# Editing a nanobody against a DUF2958 protein

The target is a bacterial DUF2958 domain-containing protein.

Target sequence: MKLLTKEIEKKLPPLSTNDNKKPEDIQIIIKFFHAYSNWTWYAIEGEREGDDFVFYGYVRGCENELGHFSLSELEEIRIKGIGIERDMYFGKHSLAEAMAKRL

Starting nanobody, numbered sequentially along the chain: QVQLVESGGALVQPGGSLRLSCAASGFTFSIDSMRWYRQAPGKEREWVAAIYRRVVVTTYEDSVKGRFTISRDDARNTVYLQMNSLKPEDTAVYYCAARERGYRVLGLPLEGIDHWGQGTQVTVSS

All structures and outcomes here are computed predictions, and none has been measured in an experiment.

## Step 1

With glycine in place of Val56 and threonine in place of Arg99, is the binder predicted to be better, worse or tied?

Tied, so the starting design remains the parent sequence. Gly56 gives up contact with target Asn20, Lys21 and Lys22, and Thr99 loses the salt bridge to target Glu65. New hydrogen bonds from the backbone of binder Arg104 and Val105 may compensate.

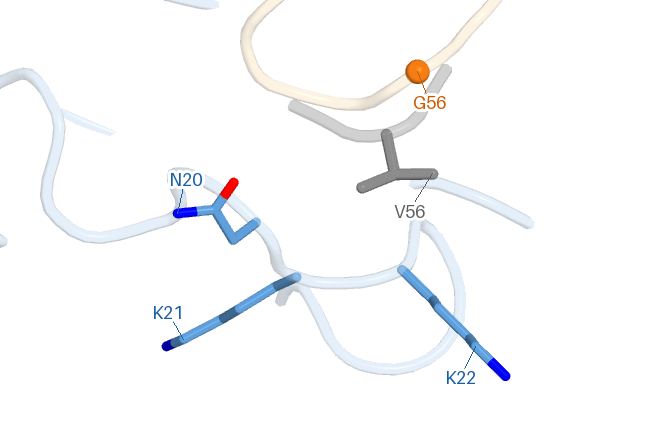
Glycine (new, orange) in place of Val56 (old, gray), with target Asn20, Lys21 and Lys22 in blue. The close-ups each come from a single predicted structure, whose polar contacts are dashed; the text follows the consensus of the predictions, so the two can differ.

## Step 2

Is modelled complex formation favoured or disfavoured by methionine in place of both binder Leu106 and Gly107?

Favoured, and both edits carry forward. Position 106 only grazes target Trp39 either way. Gly107 merely brushes target Cys62, whereas Met107 lies against target Trp39, Ile77 and Ile79. Covering this hydrophobic patch may help, though neither edit is tested alone.

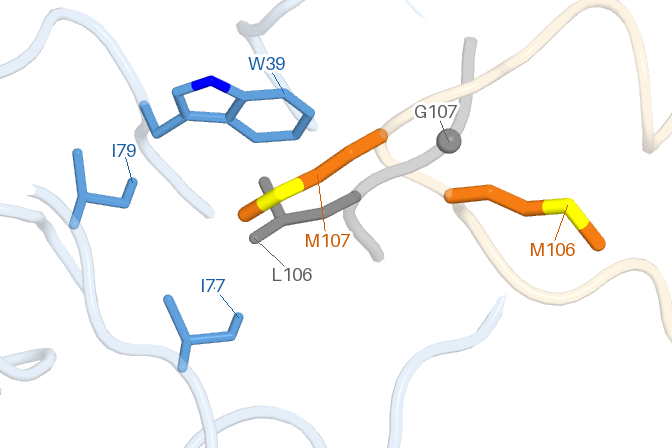
Methionine in place of Leu106 and Gly107, with target Trp39, Ile77 and Ile79.

## Step 3

If you try histidine in place of Arg35 and tyrosine in place of Val56 in the binder, what do you anticipate?

A large predicted decline, so both are dropped. His35, shorter and mostly neutral, loses the salt bridge to target Glu63, as does binder Arg99. Tyr56 keeps the backbone hydrogen bond to target Lys21 but loses valine's packing. Either edit could be responsible.

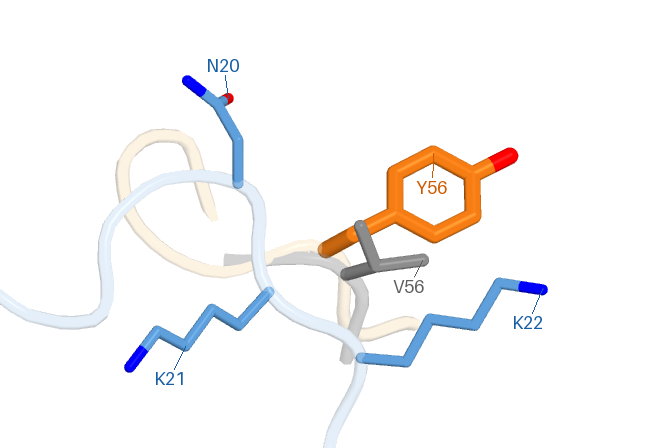
Tyrosine in place of Val56, with target Asn20, Lys21 and Lys22.

## Step 4

How does leucine in place of binder Arg54 affect predicted binding strength?

It decreases, and the parent sequence stands. Arginine makes a salt bridge to target Asp19 and a backbone hydrogen bond to target Asn20. Leucine touches target Asn18, Asp19 and Tyr56 but makes neither bond, and nearby hydrogen bonds rearrange. This site probably prefers a polar side chain.

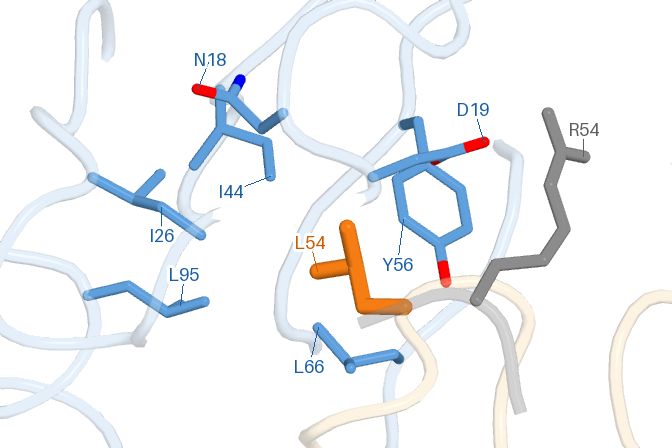
Leucine in place of Arg54, with target residues including Asn18, Asp19 and Tyr56.

## Step 5

Which prediction fits phenylalanine in place of binder Tyr52 plus proline in place of Arg104: better, worse or tie?

Worse, by far, and neither is kept. Lacking a hydroxyl, Phe52 still rests on target Glu65 and Leu66 but loses the hydrogen bond to the latter's backbone. Pro104 forfeits salt bridges to target Glu49 and Glu73 and packing against His68. Both edits may contribute.

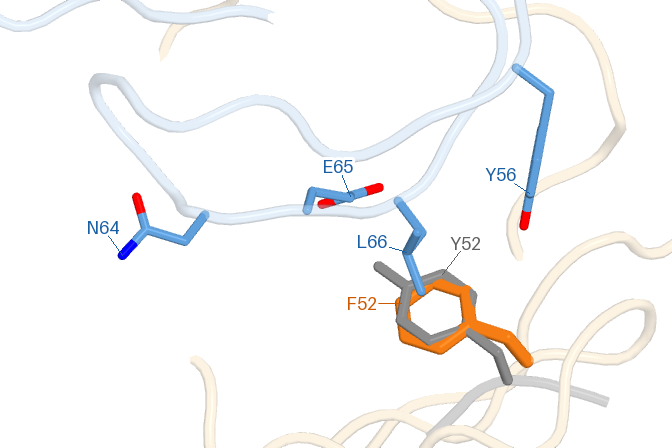
Phenylalanine in place of Tyr52, with target Tyr56, Asn64, Glu65 and Leu66.

## Step 6

Do asparagine in place of binder Gly102 and leucine in place of Val105 favour or disfavour the modelled complex?

They disfavour it and are discarded. Position 102 hardly meets the target either way. Val105 fits against target Val59, Glu65 and Gly67 and pairs its backbone with target His68. Leu105 loses that fit and pairing, suggesting that the longer side chain sits poorly here.

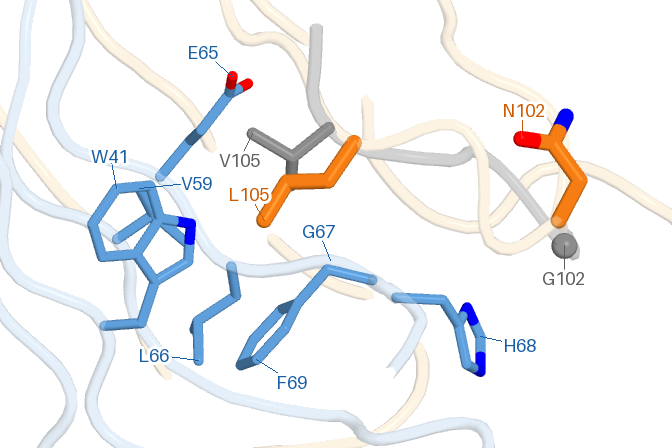
Asparagine in place of Gly102 and leucine in place of Val105, with target residues including Val59, Gly67 and His68.

## Step 7

What would you expect for binding with leucine in place of binder Pro109?

A predicted decline, so proline stays. Proline contacts target Cys62 and Glu63, while leucine retains only Glu63. The rigid ring may help shape the binder's CDR3 loop against this target loop.

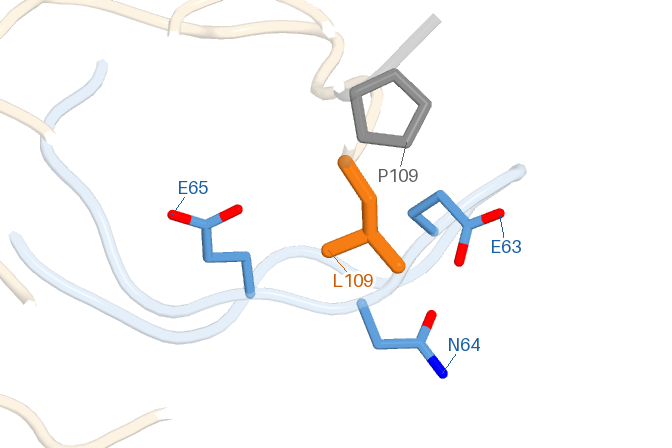
Leucine in place of Pro109, with the old binder overlaid on the new pose beside target Glu63, Asn64 and Glu65.

## Step 8

What happens to computed binding strength with isoleucine in place of binder Val55 and histidine in place of Tyr103?

It increases, and both edits enter the parent sequence. Val55 reaches only target Ile26, while Ile55, one carbon larger, adds target Asn18, Pro23, Tyr56 and Leu66. His103 surrenders tyrosine's hydrogen bonds to target Glu65 and His68. Fuller packing is a plausible explanation, although the edits are not separated.

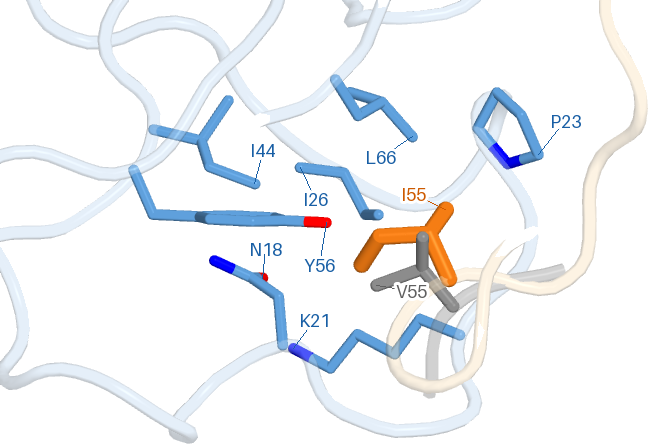
Isoleucine in place of Val55, with target residues including Asn18, Pro23, Ile26, Tyr56 and Leu66.

## Step 9

Would you tag lysine in place of binder Arg104 as better, worse or a tie?

A predicted tie, and arginine stays. Lysine loses the salt bridges to target Glu49 and Glu73 but lies along target His68, Phe69 and Ser70. That packing may offset the loss.

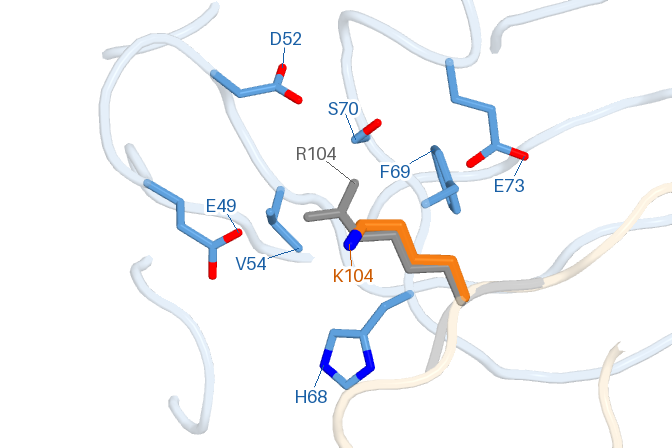
Lysine in place of Arg104, with target residues including Glu49, His68, Phe69 and Glu73.

## Step 10

Is predicted complex formation favoured or disfavoured by methionine in place of binder Val57 and tyrosine in place of Val105?

Strongly disfavoured, so both valines remain. Met57 adds contact with target Tyr58 and Leu66, and Tyr105 adds target Trp39 and a hydrogen bond to Glu65. However, binder Ile55 and Arg104 lose some packing, and binder Asp62 loses its salt bridge to target Lys101. The extra bulk may displace the binder.

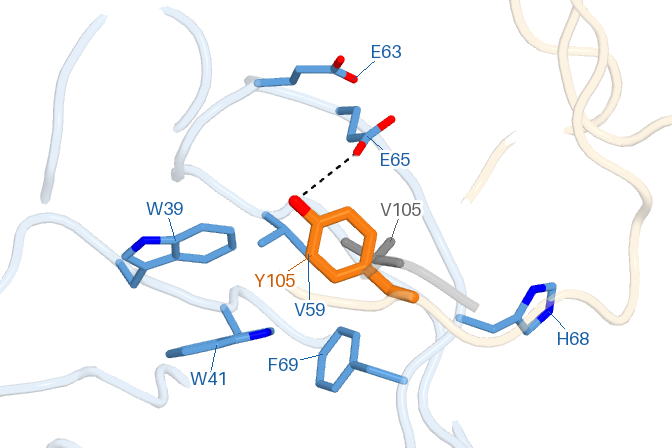
Tyrosine in place of Val105, with target residues including Trp39, Val59, Glu65 and His68.

## Step 11

What do you anticipate from tyrosine in place of binder His103 together with glycine in place of Met107?

Essentially no predicted change, and the parent sequence is retained. Gly107 lets go of the target's hydrophobic patch, while Tyr103 settles against target Val59, Glu65 and His68. The loss and gain may cancel.

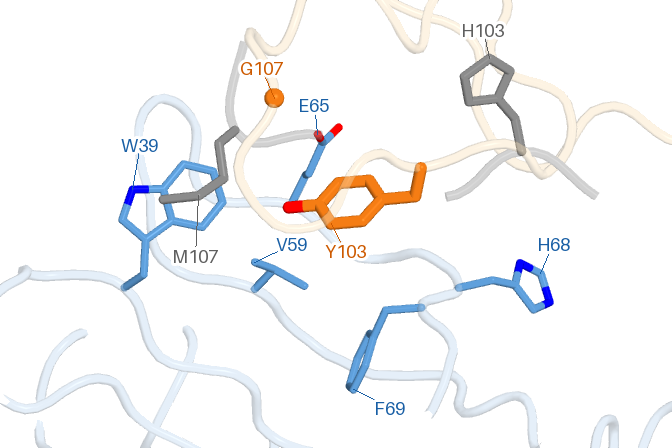
Tyrosine in place of His103 and glycine in place of Met107, with the old binder overlaid on the new pose near target Trp39, Val59, Glu65 and His68.

## Step 12

How do phenylalanine in place of binder Tyr52 and serine in place of Arg54 affect modelled binding strength?

It falls sharply, and both are dropped. Phe52 again lacks the hydrogen bond to target Leu66. Ser54 bonds to target Tyr56 but loses salt bridges to target Asp19 and Glu45. Binder Arg35 and Tyr37 also release target Glu63, so the cost may extend beyond the edited positions.

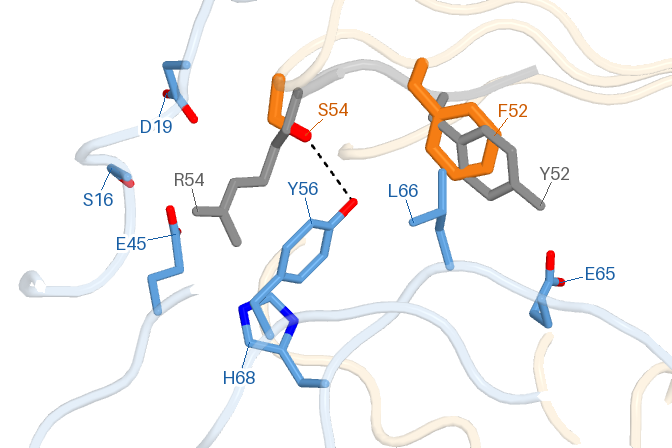
Phenylalanine in place of Tyr52 and serine in place of Arg54, with target residues including Asp19, Glu45 and Leu66.

## Step 13

Is arginine in place of binder His103 predicted to be better, worse or tied?

Better, and it joins the parent sequence. Both side chains only skim target His68, so their contacts do not explain the gain. Binder Arg104 picks up packing against target Phe69, and added positive charge may suit the acidic surface nearby.

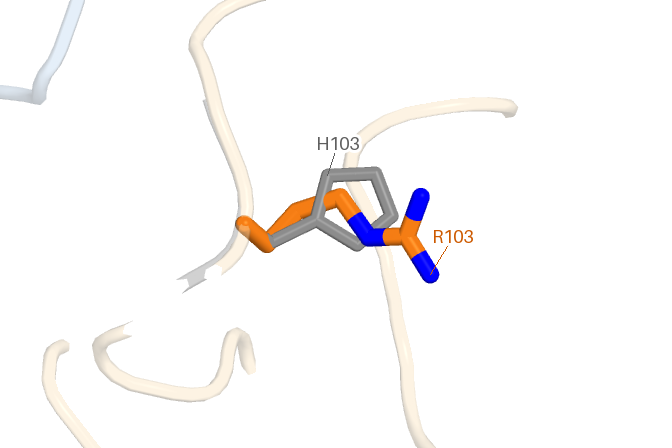
Arginine in place of His103, with no target residue close enough to draw.

## Step 14

With binder Arg103 present, do phenylalanine in place of Tyr52 and serine in place of Arg54 favour or disfavour the modelled complex?

They disfavour it and are not kept. The bonds to target Leu66, Asp19, Glu45 and Glu63 disappear as in step 12. New salt bridges, from binder Arg101 to target Asp19 and binder Arg104 to target Asp52, may explain the smaller decline.

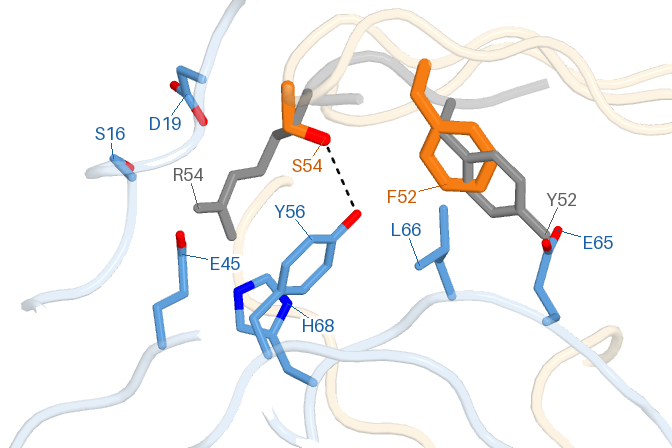
Phenylalanine in place of Tyr52 and serine in place of Arg54, near target Asp19, Glu45, Tyr56 and Leu66.

## Step 15

If you try phenylalanine in place of binder Ile55 and glycine in place of Met107, what do you expect?

A large predicted decline, leaving the parent sequence unchanged. Phe55 trades target Pro23 for Ile44, and binder Arg54 loses some contacts. Gly107 exchanges the hydrophobic patch for hydrogen bonds from its backbone to target Cys62, Glu63 and Glu65. The ring may be too bulky, but the missing methionine could also matter.

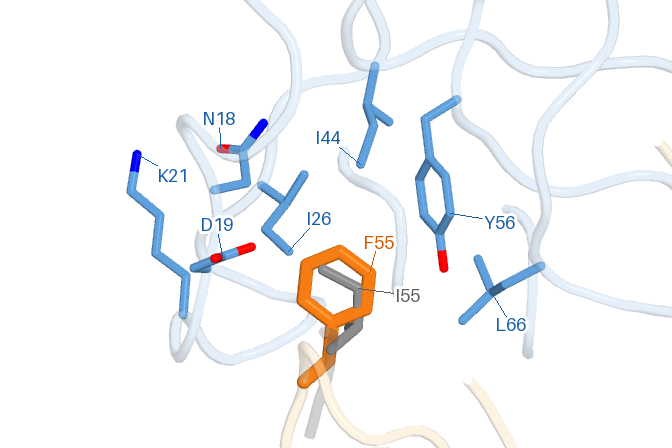
Phenylalanine in place of Ile55, with target residues including Ile26, Ile44, Tyr56 and Leu66.

## Step 16

What is the impact of glutamine in place of binder Arg54 on predicted binding strength?

It is about the same, and arginine stays. Glutamine loses the salt bridges but, unlike leucine, keeps the backbone hydrogen bond to target Asn20, and it still lies against target Asp19 and Tyr56. Length and polarity seem more important here than charge.

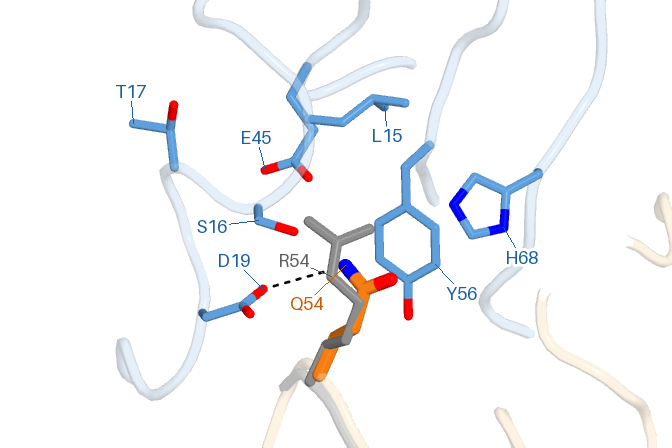
Glutamine in place of Arg54, with target residues including Asp19, Glu45, Tyr56 and His68.

## Step 17

Does glutamate in place of binder Tyr52 give a better, worse or tied prediction?

Far worse, so tyrosine stays. Glutamate still touches target Leu66 but loses the hydrogen bond to its backbone and the packing against target Glu65. A negative charge beside that acidic residue is probably also unfavourable.

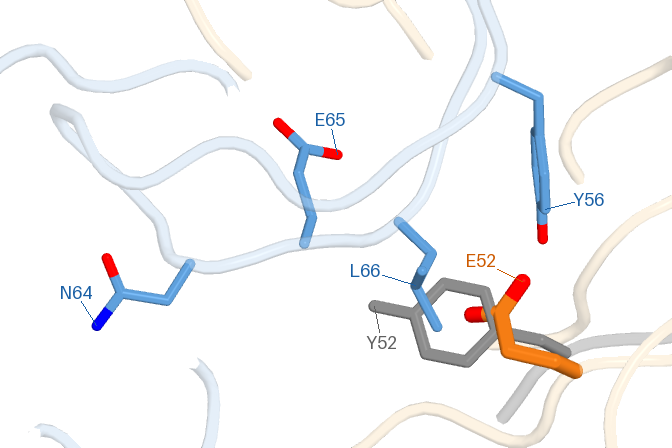
Glutamate in place of Tyr52, with target Tyr56, Asn64, Glu65 and Leu66.

## What this target wants

The best design comes from step 13 and is predicted to be far better than the start. It carries isoleucine in place of Val55, arginine in place of Tyr103, and methionine in place of both Leu106 and Gly107.

Final sequence: QVQLVESGGALVQPGGSLRLSCAASGFTFSIDSMRWYRQAPGKEREWVAAIYRRIVVTTYEDSVKGRFTISRDDARNTVYLQMNSLKPEDTAVYYCAARERGRRVMMLPLEGIDHWGQGTQVTVSS

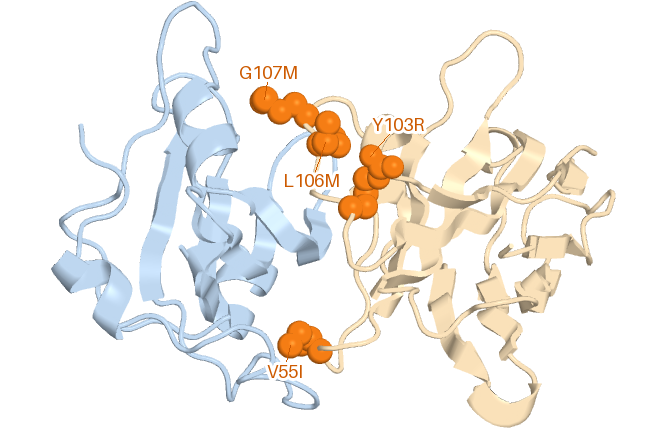
The final complex, with the target pale blue, the binder pale orange and side chains that differ from the start as orange spheres.

In the binder's CDR2, the predictions favour tyrosine at 52, bonded to the backbone of target Leu66, and a long polar side chain at 54. They also favour a medium-sized aliphatic residue at 55, packed among target Pro23, Ile26 and Leu66.

In CDR3, they favour arginine over histidine at 103, either arginine or lysine at 104, compact valine at 105 and proline at 109. Binder Met107 covers target Trp39, Ile77 and Ile79, though glycine there ties when paired with binder Tyr103. Binder Arg35 and Arg99 supply positive partners for target Glu63 and Glu65.

The predictions argue against glutamate at binder position 52 and leucine at 54 or 109. Less certainly, because the evidence comes from paired edits, they also discourage removing the Tyr52 hydroxyl, replacing Arg35, placing an aromatic ring at 55, or enlarging Val57 or Val105.